Replacements in a nanobody against a YchJ family protein

The target is a YchJ family protein from Thalassolituus.

Target sequence: MARLESSCDSGPCLCPCDSGVAYSECCERYHSGTPAPTPEALMRSRYSAFAMEKSDYLLATWHRDYRPQSLELAADTRWTALSILSTEQGDAVGRVHFVATFCEAGEWLQLEEKSRFEKDGQRWYYLAGEADFRPFSPGRNDPCPCGSDKKWKKCCGR

Starting nanobody, numbered sequentially along the chain: QVQLVESGGGLVQAGGSLRLSCAASGFPFRLYDMHWYRQAPGKEREWVAAIESILGEIHYADSVKGRFTISRDNAKNTVYLQMNSLKPEDTAVYYCNVERPSLYGEPEEYWGQGTQVTVSA

A model of the two together, with the target as the first chain:
Amino acid sequence: MARLESSCDSGPCLCPCDSGVAYSECCERYHSGTPAPTPEALMRSRYSAFAMEKSDYLLATWHRDYRPQSLELAADTRWTALSILSTEQGDAVGRVHFVATFCEAGEWLQLEEKSRFEKDGQRWYYLAGEADFRPFSPGRNDPCPCGSDKKWKKCCGR
Amino acid sequence: QVQLVESGGGLVQAGGSLRLSCAASGFPFRLYDMHWYRQAPGKEREWVAAIESILGEIHYADSVKGRFTISRDNAKNTVYLQMNSLKPEDTAVYYCNVERPSLYGEPEEYWGQGTQVTVSA
Repeated sequence: MARLESSCDSGPCLCPCDSGVAYSECCERYHSGTPAPTPEALMRSRYSAFAMEKSDYLLATWHRDYRPQSLELAADTRWTALSILSTEQGDAVGRVHFVATFCEAGEWLQLEEKSRFEKDGQRWYYLAGEADFRPFSPGRNDPCPCGSDKKWKKCCGR
Repeated sequence: QVQLVESGGGLVQAGGSLRLSCAASGFPFRLYDMHWYRQAPGKEREWVAAIESILGEIHYADSVKGRFTISRDNAKNTVYLQMNSLKPEDTAVYYCNVERPSLYGEPEEYWGQGTQVTVSA
């Protein structure tokens, strides 16, 4: 039985985590069950899961003691960029500091988060993060945050 | 300035329901986590529920799981607490709360004035 897939017909489907690699070569294996080998790999896979609305993956990779009762992802939030500022990894604890760019309700914003991770058995889990949300106001001639190759004034800032 | 205004409290019989509202202003509501707390007479204030906007986490205290539902409406800058199967021990002043975290400074915390919920036997 053949299915029509609505996706990246004109090229490889890049991973939402902004690694520059196809999803099938990046976060797909983690979403399919392979343990992420590092806090950064887990964080990137969770960012991809947020962008793809994979709530079950997010809950499954949450440390049991920190896991929310439920997760309601906003359908109109569009995540467009991820920048890893630093990572730390010990034997059983890890930290990732990142900035993510997104659009919500027609407004561009950044999330800056210092996330904590813990290894339990052979798997890394997300605990919690200290987060800060701020408006993102590009200059007129800056690259548009939507990921086009256009200047802000010629794209989402028109 | 941050303002949080609760409403919807009142007197209800055990087993009944109420819906609380908290209207928010003075901050970018859709970006911040919102909480409900309650304080019964002679007791310390206790946390009840939390809802994140962007990241979407929803948490409940064990004493209210399955009975209370927190929700938000970003278009109205309002957070809600639907309280079902109410018990006399739910009698309290209910407070809306926001914490303004800062990666580079001290977090700030803001409270509403509260709304009274009284559950009769």

Every complex here is a computed model, and every binding outcome is a prediction rather than a measurement.

Round 1. With I58->N, the binder is predicted to hold the target far less firmly than the starting design, the first template. In CDR2, I58 forms backbone-to-backbone hydrogen bonds with target Q69 and S70 and rests against E72. The variant has no reliable pose. Isoleucine favors an extended backbone more than asparagine does, which may support this pairing.

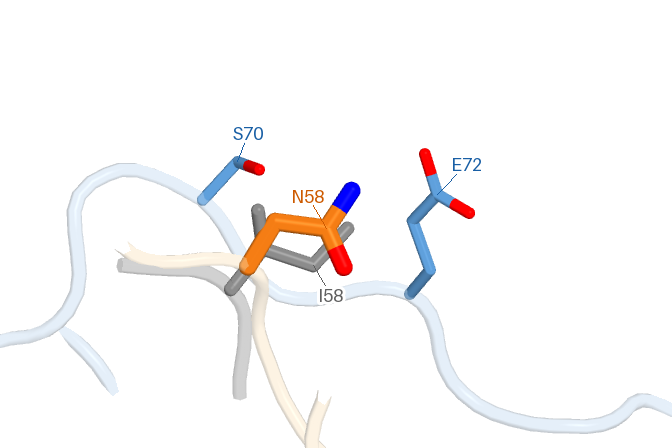
I58->N overlaid on the template's pose near target S70 and E72, with the old side chain gray, the new one orange and target residues blue. Throughout, dashed lines are the polar contacts of just the one model drawn; the text counts only contacts that most of the models share.

Round 2. What is modeled here is Y104->A in CDR3, and it appears to impair binding. Y104 lies against target E112 and hydrogen-bonds to it. Alanine, lacking both ring and hydroxyl, keeps no stable contact, and binder L103 also loses target K114. The tyrosine may steady its neighbor as well as hold E112.

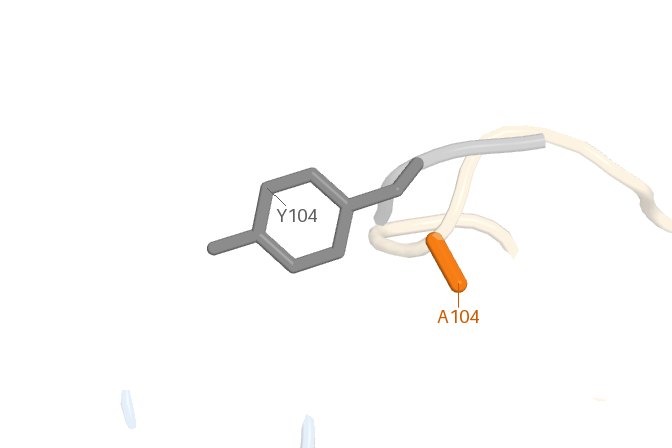
Y104->A, with the old binder overlaid on the new pose and no target residue close enough to draw.

Round 3. When introduced into this binder, H59->P is predicted to impair binding severely. H59, in CDR2, sits against target P68, whereas the variant cannot be placed with confidence. Proline restricts the backbone and has no amide hydrogen, so it probably distorts the segment that pairs with the target through binder I58.

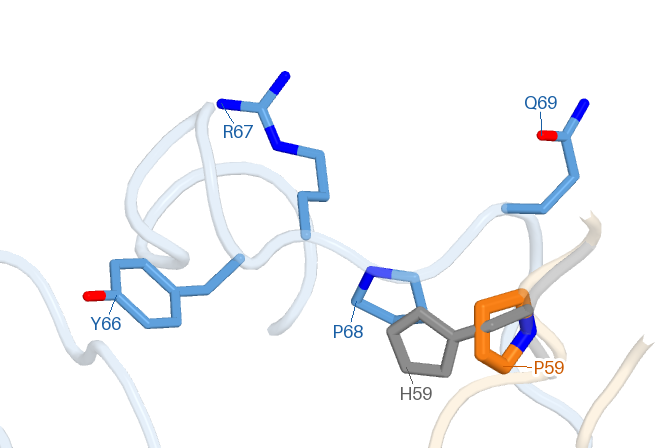
H59->P overlaid on the template's pose near target Y66, R67, P68 and Q69.

Round 4. Flag on G56->F: possible large loss of predicted affinity. The backbone of G56, in CDR2, hydrogen-bonds to that of target E72. No dependable pose emerges with phenylalanine. This close approach may need glycine's small size or its freedom to adopt unusual backbone angles.

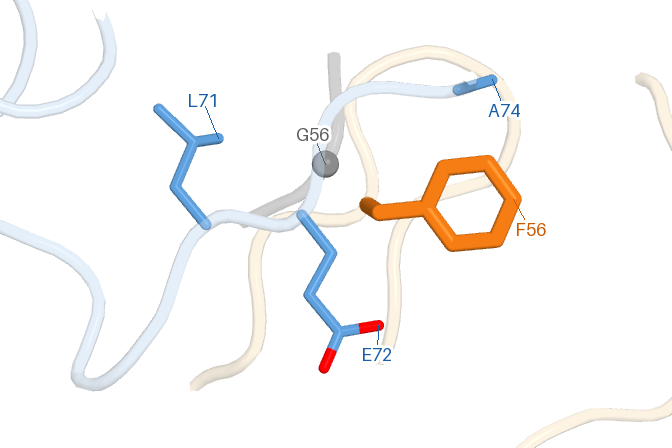
G56->F beside target L71, E72 and A74.

Round 5. With L103->V, the modeled binder holds the target less firmly. L103, in CDR3, nestles among target E112, K114, E130 and D132. Valine only grazes D132, and binder Y104 loses both its packing and its hydrogen bond with E112. The shorter side chain seems unable to seat this part of the loop.

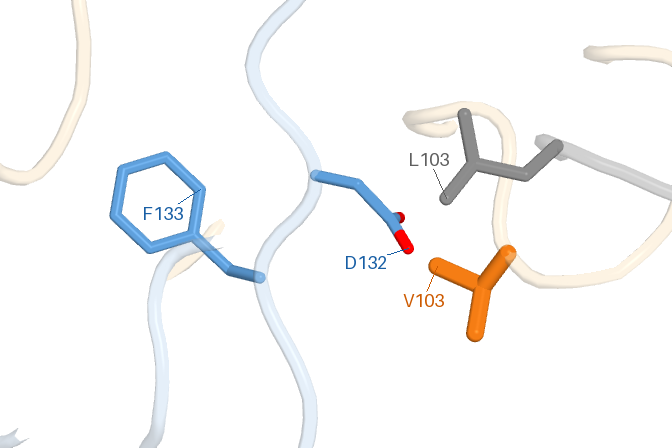
L103->V near target D132 and F133, with the old binder overlaid on the new pose.

Round 6. This round models G56->H, which appears to weaken binding greatly. The backbone hydrogen bond to target E72 gives way to faint contact with S70, L71 and E72, and binder I54 loses target W79. A polar ring fares poorly like the nonpolar one, suggesting a problem of bulk or backbone shape.

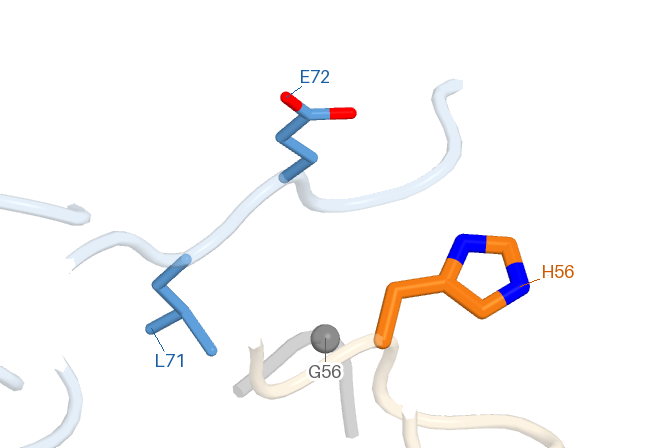
G56->H beside target L71 and E72.

Round 7. Introduced into CDR3, E99->Y improves predicted binding. Neither residue makes lasting contact with the target, so direct contacts do not explain the gain. Tyrosine could shape the loop, or removing a negative charge could help near an acidic surface. The variant becomes the template.

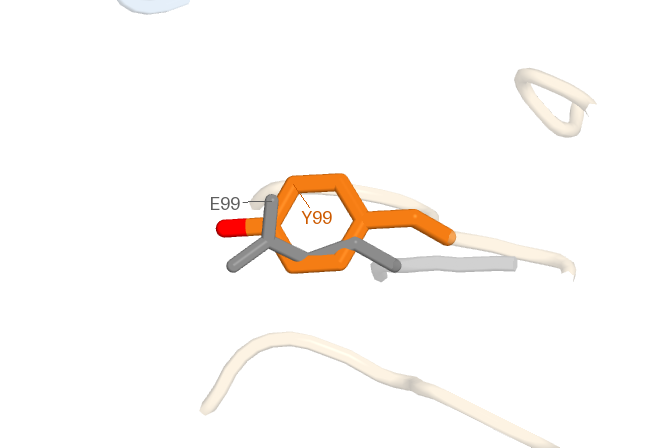
E99->Y, with no target residue close enough to draw.

Round 8. Flag on L103->Y: predicted affinity may fall sharply. In the current template, L103 supplements its packing with a backbone hydrogen bond to target D132. Tyrosine keeps E112, K114 and D132 but loses E130 and that bond. Binder R100 gains a salt bridge to D132, apparently too little to offset a ring that may shift the loop.

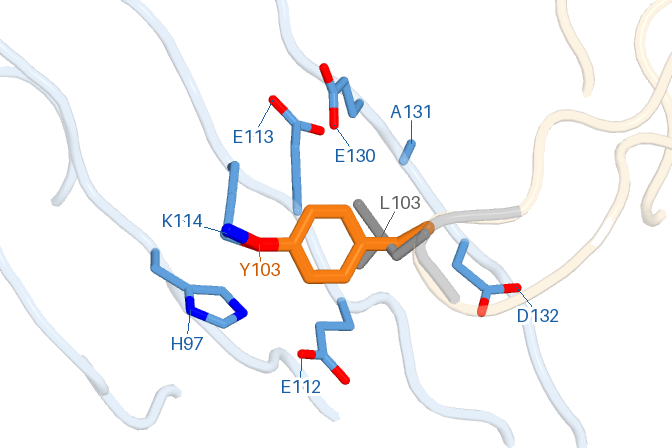
L103->Y among target H97, E112, E113, K114, E130, A131 and D132.

Round 9. With L55->M, the binder is expected to hold the target about as firmly. L55, in CDR2, meets the hydrophobic target residues F50, W79 and L111. Methionine keeps these and also reaches F133. The patch seems to accept another long nonpolar side chain without rewarding the added contact, and the template retains leucine.

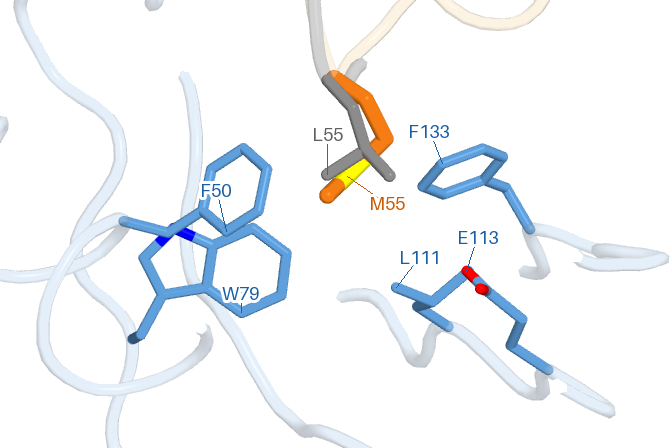
L55->M among target F50, W79, L111, E113 and F133.

Round 10. Modeled next is P101->E in CDR3, which appears to enhance binding. Proline just brushes target A131 and D132, while glutamate lies against E130 and A131. Closer packing or a freer backbone may be responsible, but the contacts leave this uncertain: E101 brings like charge near E130, and binder I54 and L55 lose target W79 and L111, respectively. The replacement joins the template.

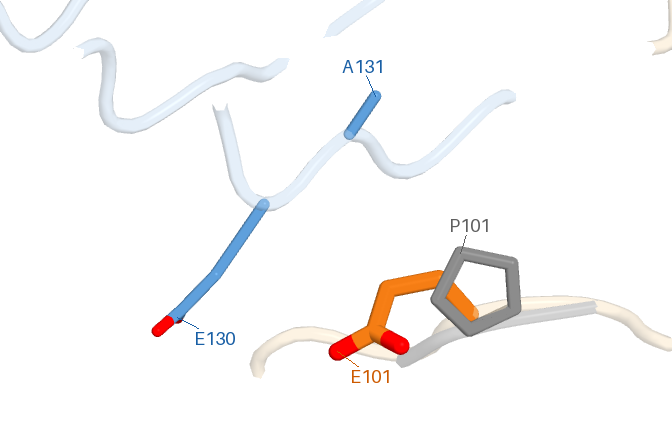
P101->E beside target E130 and A131.

Round 11. When introduced into this binder, E109->D impairs computed binding. This CDR3 position has no persistent target contact with either residue, and the charge is unchanged. The contacts offer no explanation, though the shorter side chain might alter how the loop supports itself.

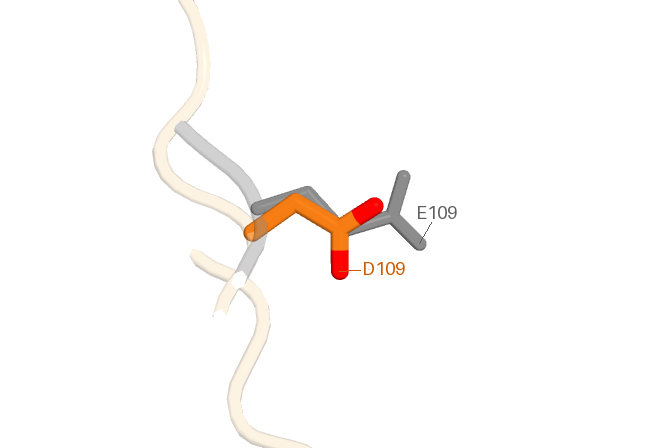
E109->D, with no target residue close enough to draw.

Round 12. Flag on S102->N: possible steep drop in predicted affinity. S102, in CDR3, only skims target D132, yet the variant yields no trustworthy pose. Lying between binder E101 and L103, which both meet the target, this position may need a small residue to preserve the loop's shape.

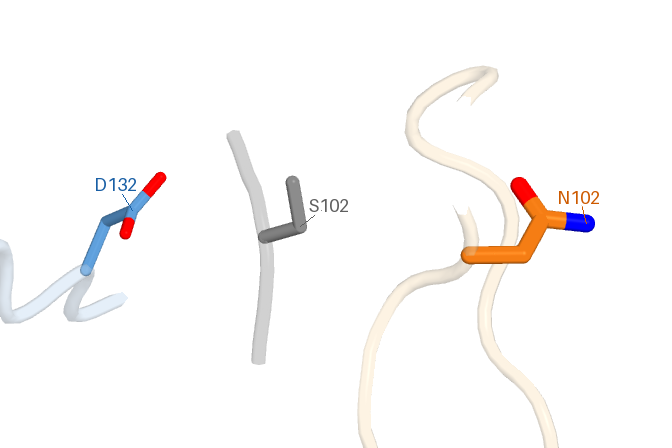
S102->N overlaid on the template's pose near target D132.

Round 13. With L55->V, the binder's predicted hold on the target loosens. Leucine now contacts target F50, W79 and F133, of which valine retains only F50. A gained contact between binder L31 and target L109 does not compensate. Since methionine is tolerated, reach into this aromatic patch seems to matter as well as hydrophobicity.

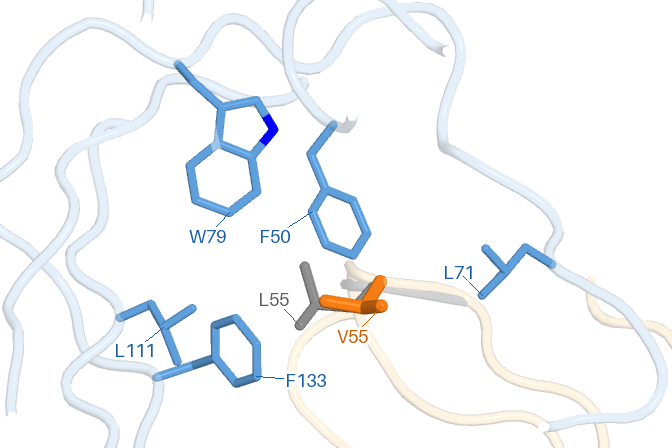
L55->V near target F50, L71, W79, L111 and F133.

Round 14. The model in this case carries I58->G, which appears to impair binding heavily. The template's backbone pairing with target Q69 and S70 and packing against E72 give way to an uncertain pose. Together with asparagine, glycine suggests that even backbone hydrogen bonds can depend on a side chain that favors an extended shape.

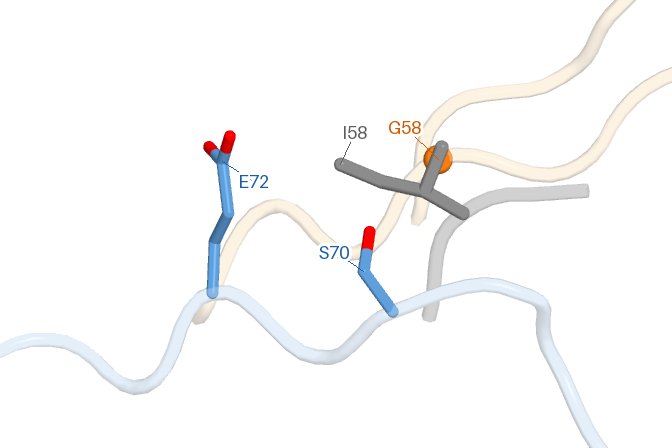
I58->G overlaid on the template's pose near target S70 and E72.

Round 15. Placed in CDR1, M34->H is predicted to improve binding. Neither side chain engages the target steadily, and the only contact change is that binder L103 loses target E130, which does not explain a gain. This position usually faces into the nanobody, so an indirect effect on the loops is plausible. The replacement enters the template.

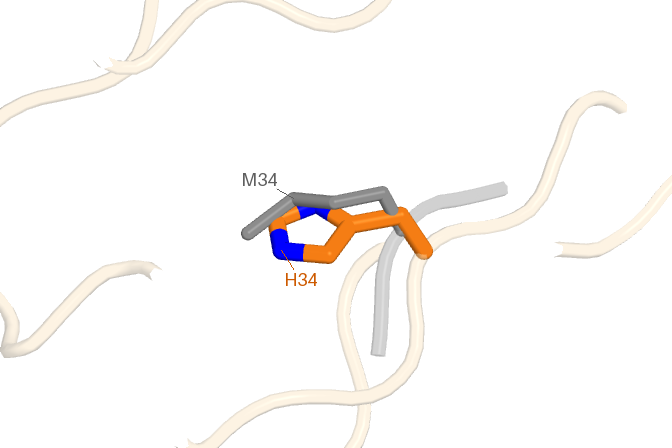
M34->H, with no target residue close enough to draw.

Round 16. Flag on L103->W: possible loss of modeled affinity. Tryptophan keeps leucine's contacts with target E112, K114 and D132 and adds E113, E130 and A131, but the backbone hydrogen bond to D132 disappears. Binder E101 loses target E130 and A131, and binder R30 loses its salt bridge to E107. As with tyrosine, extra bulk seems to disturb the fit.

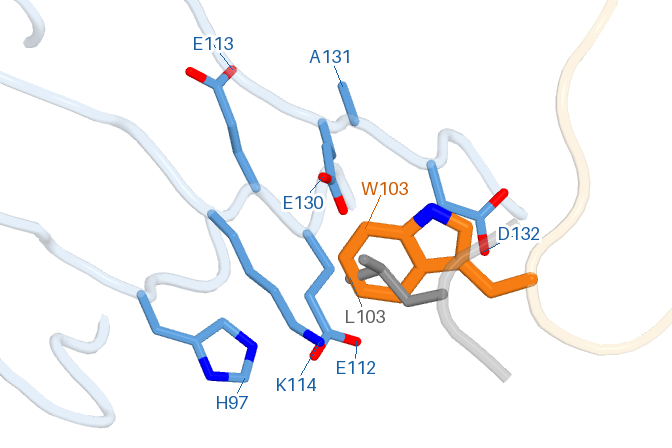
L103->W among target H97, E112, E113, K114, E130, A131 and D132.

Round 17. With S102->N, now on the template containing H34, the binder is again predicted to hold the target far less firmly. Serine's light touch on target D132 vanishes, binder E101 loses E130 and A131, and binder R30 loses its salt bridge to E104. Binder I51 and I54 pick up target E72 and E104, respectively. These scattered changes suggest that asparagine shifts how the binder sits.

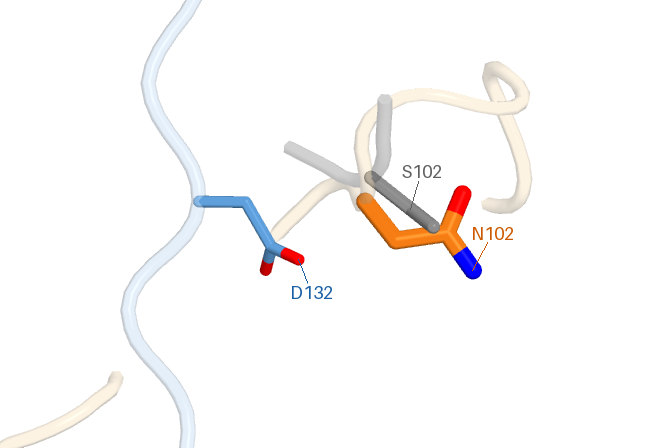
S102->N near target D132.

Round 18. What is modeled here is R100->K in CDR3, and it appears to leave binding essentially unaffected. Lysine preserves arginine's hydrogen bond to the backbone of target F133 and adds a salt bridge to D132. Either long, positive side chain seems suitable, with no clear return on the extra ion pair. The template keeps arginine.

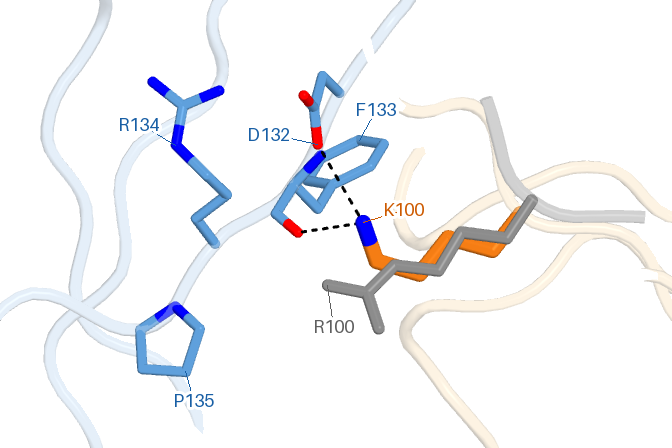
R100->K beside target D132, F133, R134 and P135.

The best design carries E99->Y, P101->E and M34->H. It has a confidently modeled interface and is predicted to bind far better than the starting nanobody.

Final sequence: QVQLVESGGGLVQAGGSLRLSCAASGFPFRLYDHHWYRQAPGKEREWVAAIESILGEIHYADSVKGRFTISRDNAKNTVYLQMNSLKPEDTAVYYCNVYRESLYGEPEEYWGQGTQVTVSA

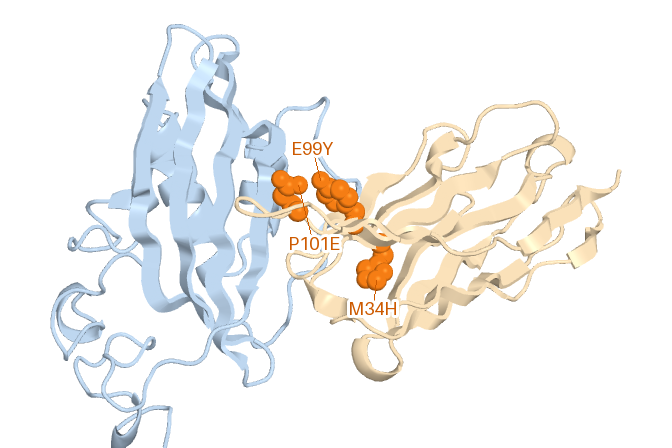
The final complex, with the target pale blue, the binder pale orange and side chains that differ from the start as orange spheres.

For this target, the predictions favor a CDR2 that pairs its backbone with target Q69, S70 and E72. Binder G56 and I58 carry that pairing, with H59 alongside on target P68. Rings at 56, asparagine or glycine at 58 and proline at 59 are strongly disfavored. Binder position 55 suits leucine or methionine, long enough to reach target F50, W79 and F133, while valine falls short.

In CDR3, the models favor a medium-sized leucine at 103 against target E112, K114 and D132, over valine or larger aromatics. They also prefer tyrosine to alanine at 104 for holding target E112, serine to asparagine at 102, and glutamate to proline at 101. Either arginine or lysine at 100 can bond to the backbone of target F133. Binder R30 forms salt bridges with target E104 and E107, and binder I54 lies against F102 and F133, though neither is tested by replacement.

Away from direct contact, the predictions favor binder H34, Y99 and E109, for reasons that remain unclear. Added contacts alone do not reliably improve predicted binding; side chains that preserve the backbone hydrogen bonds and the seating of both loops appear to matter more.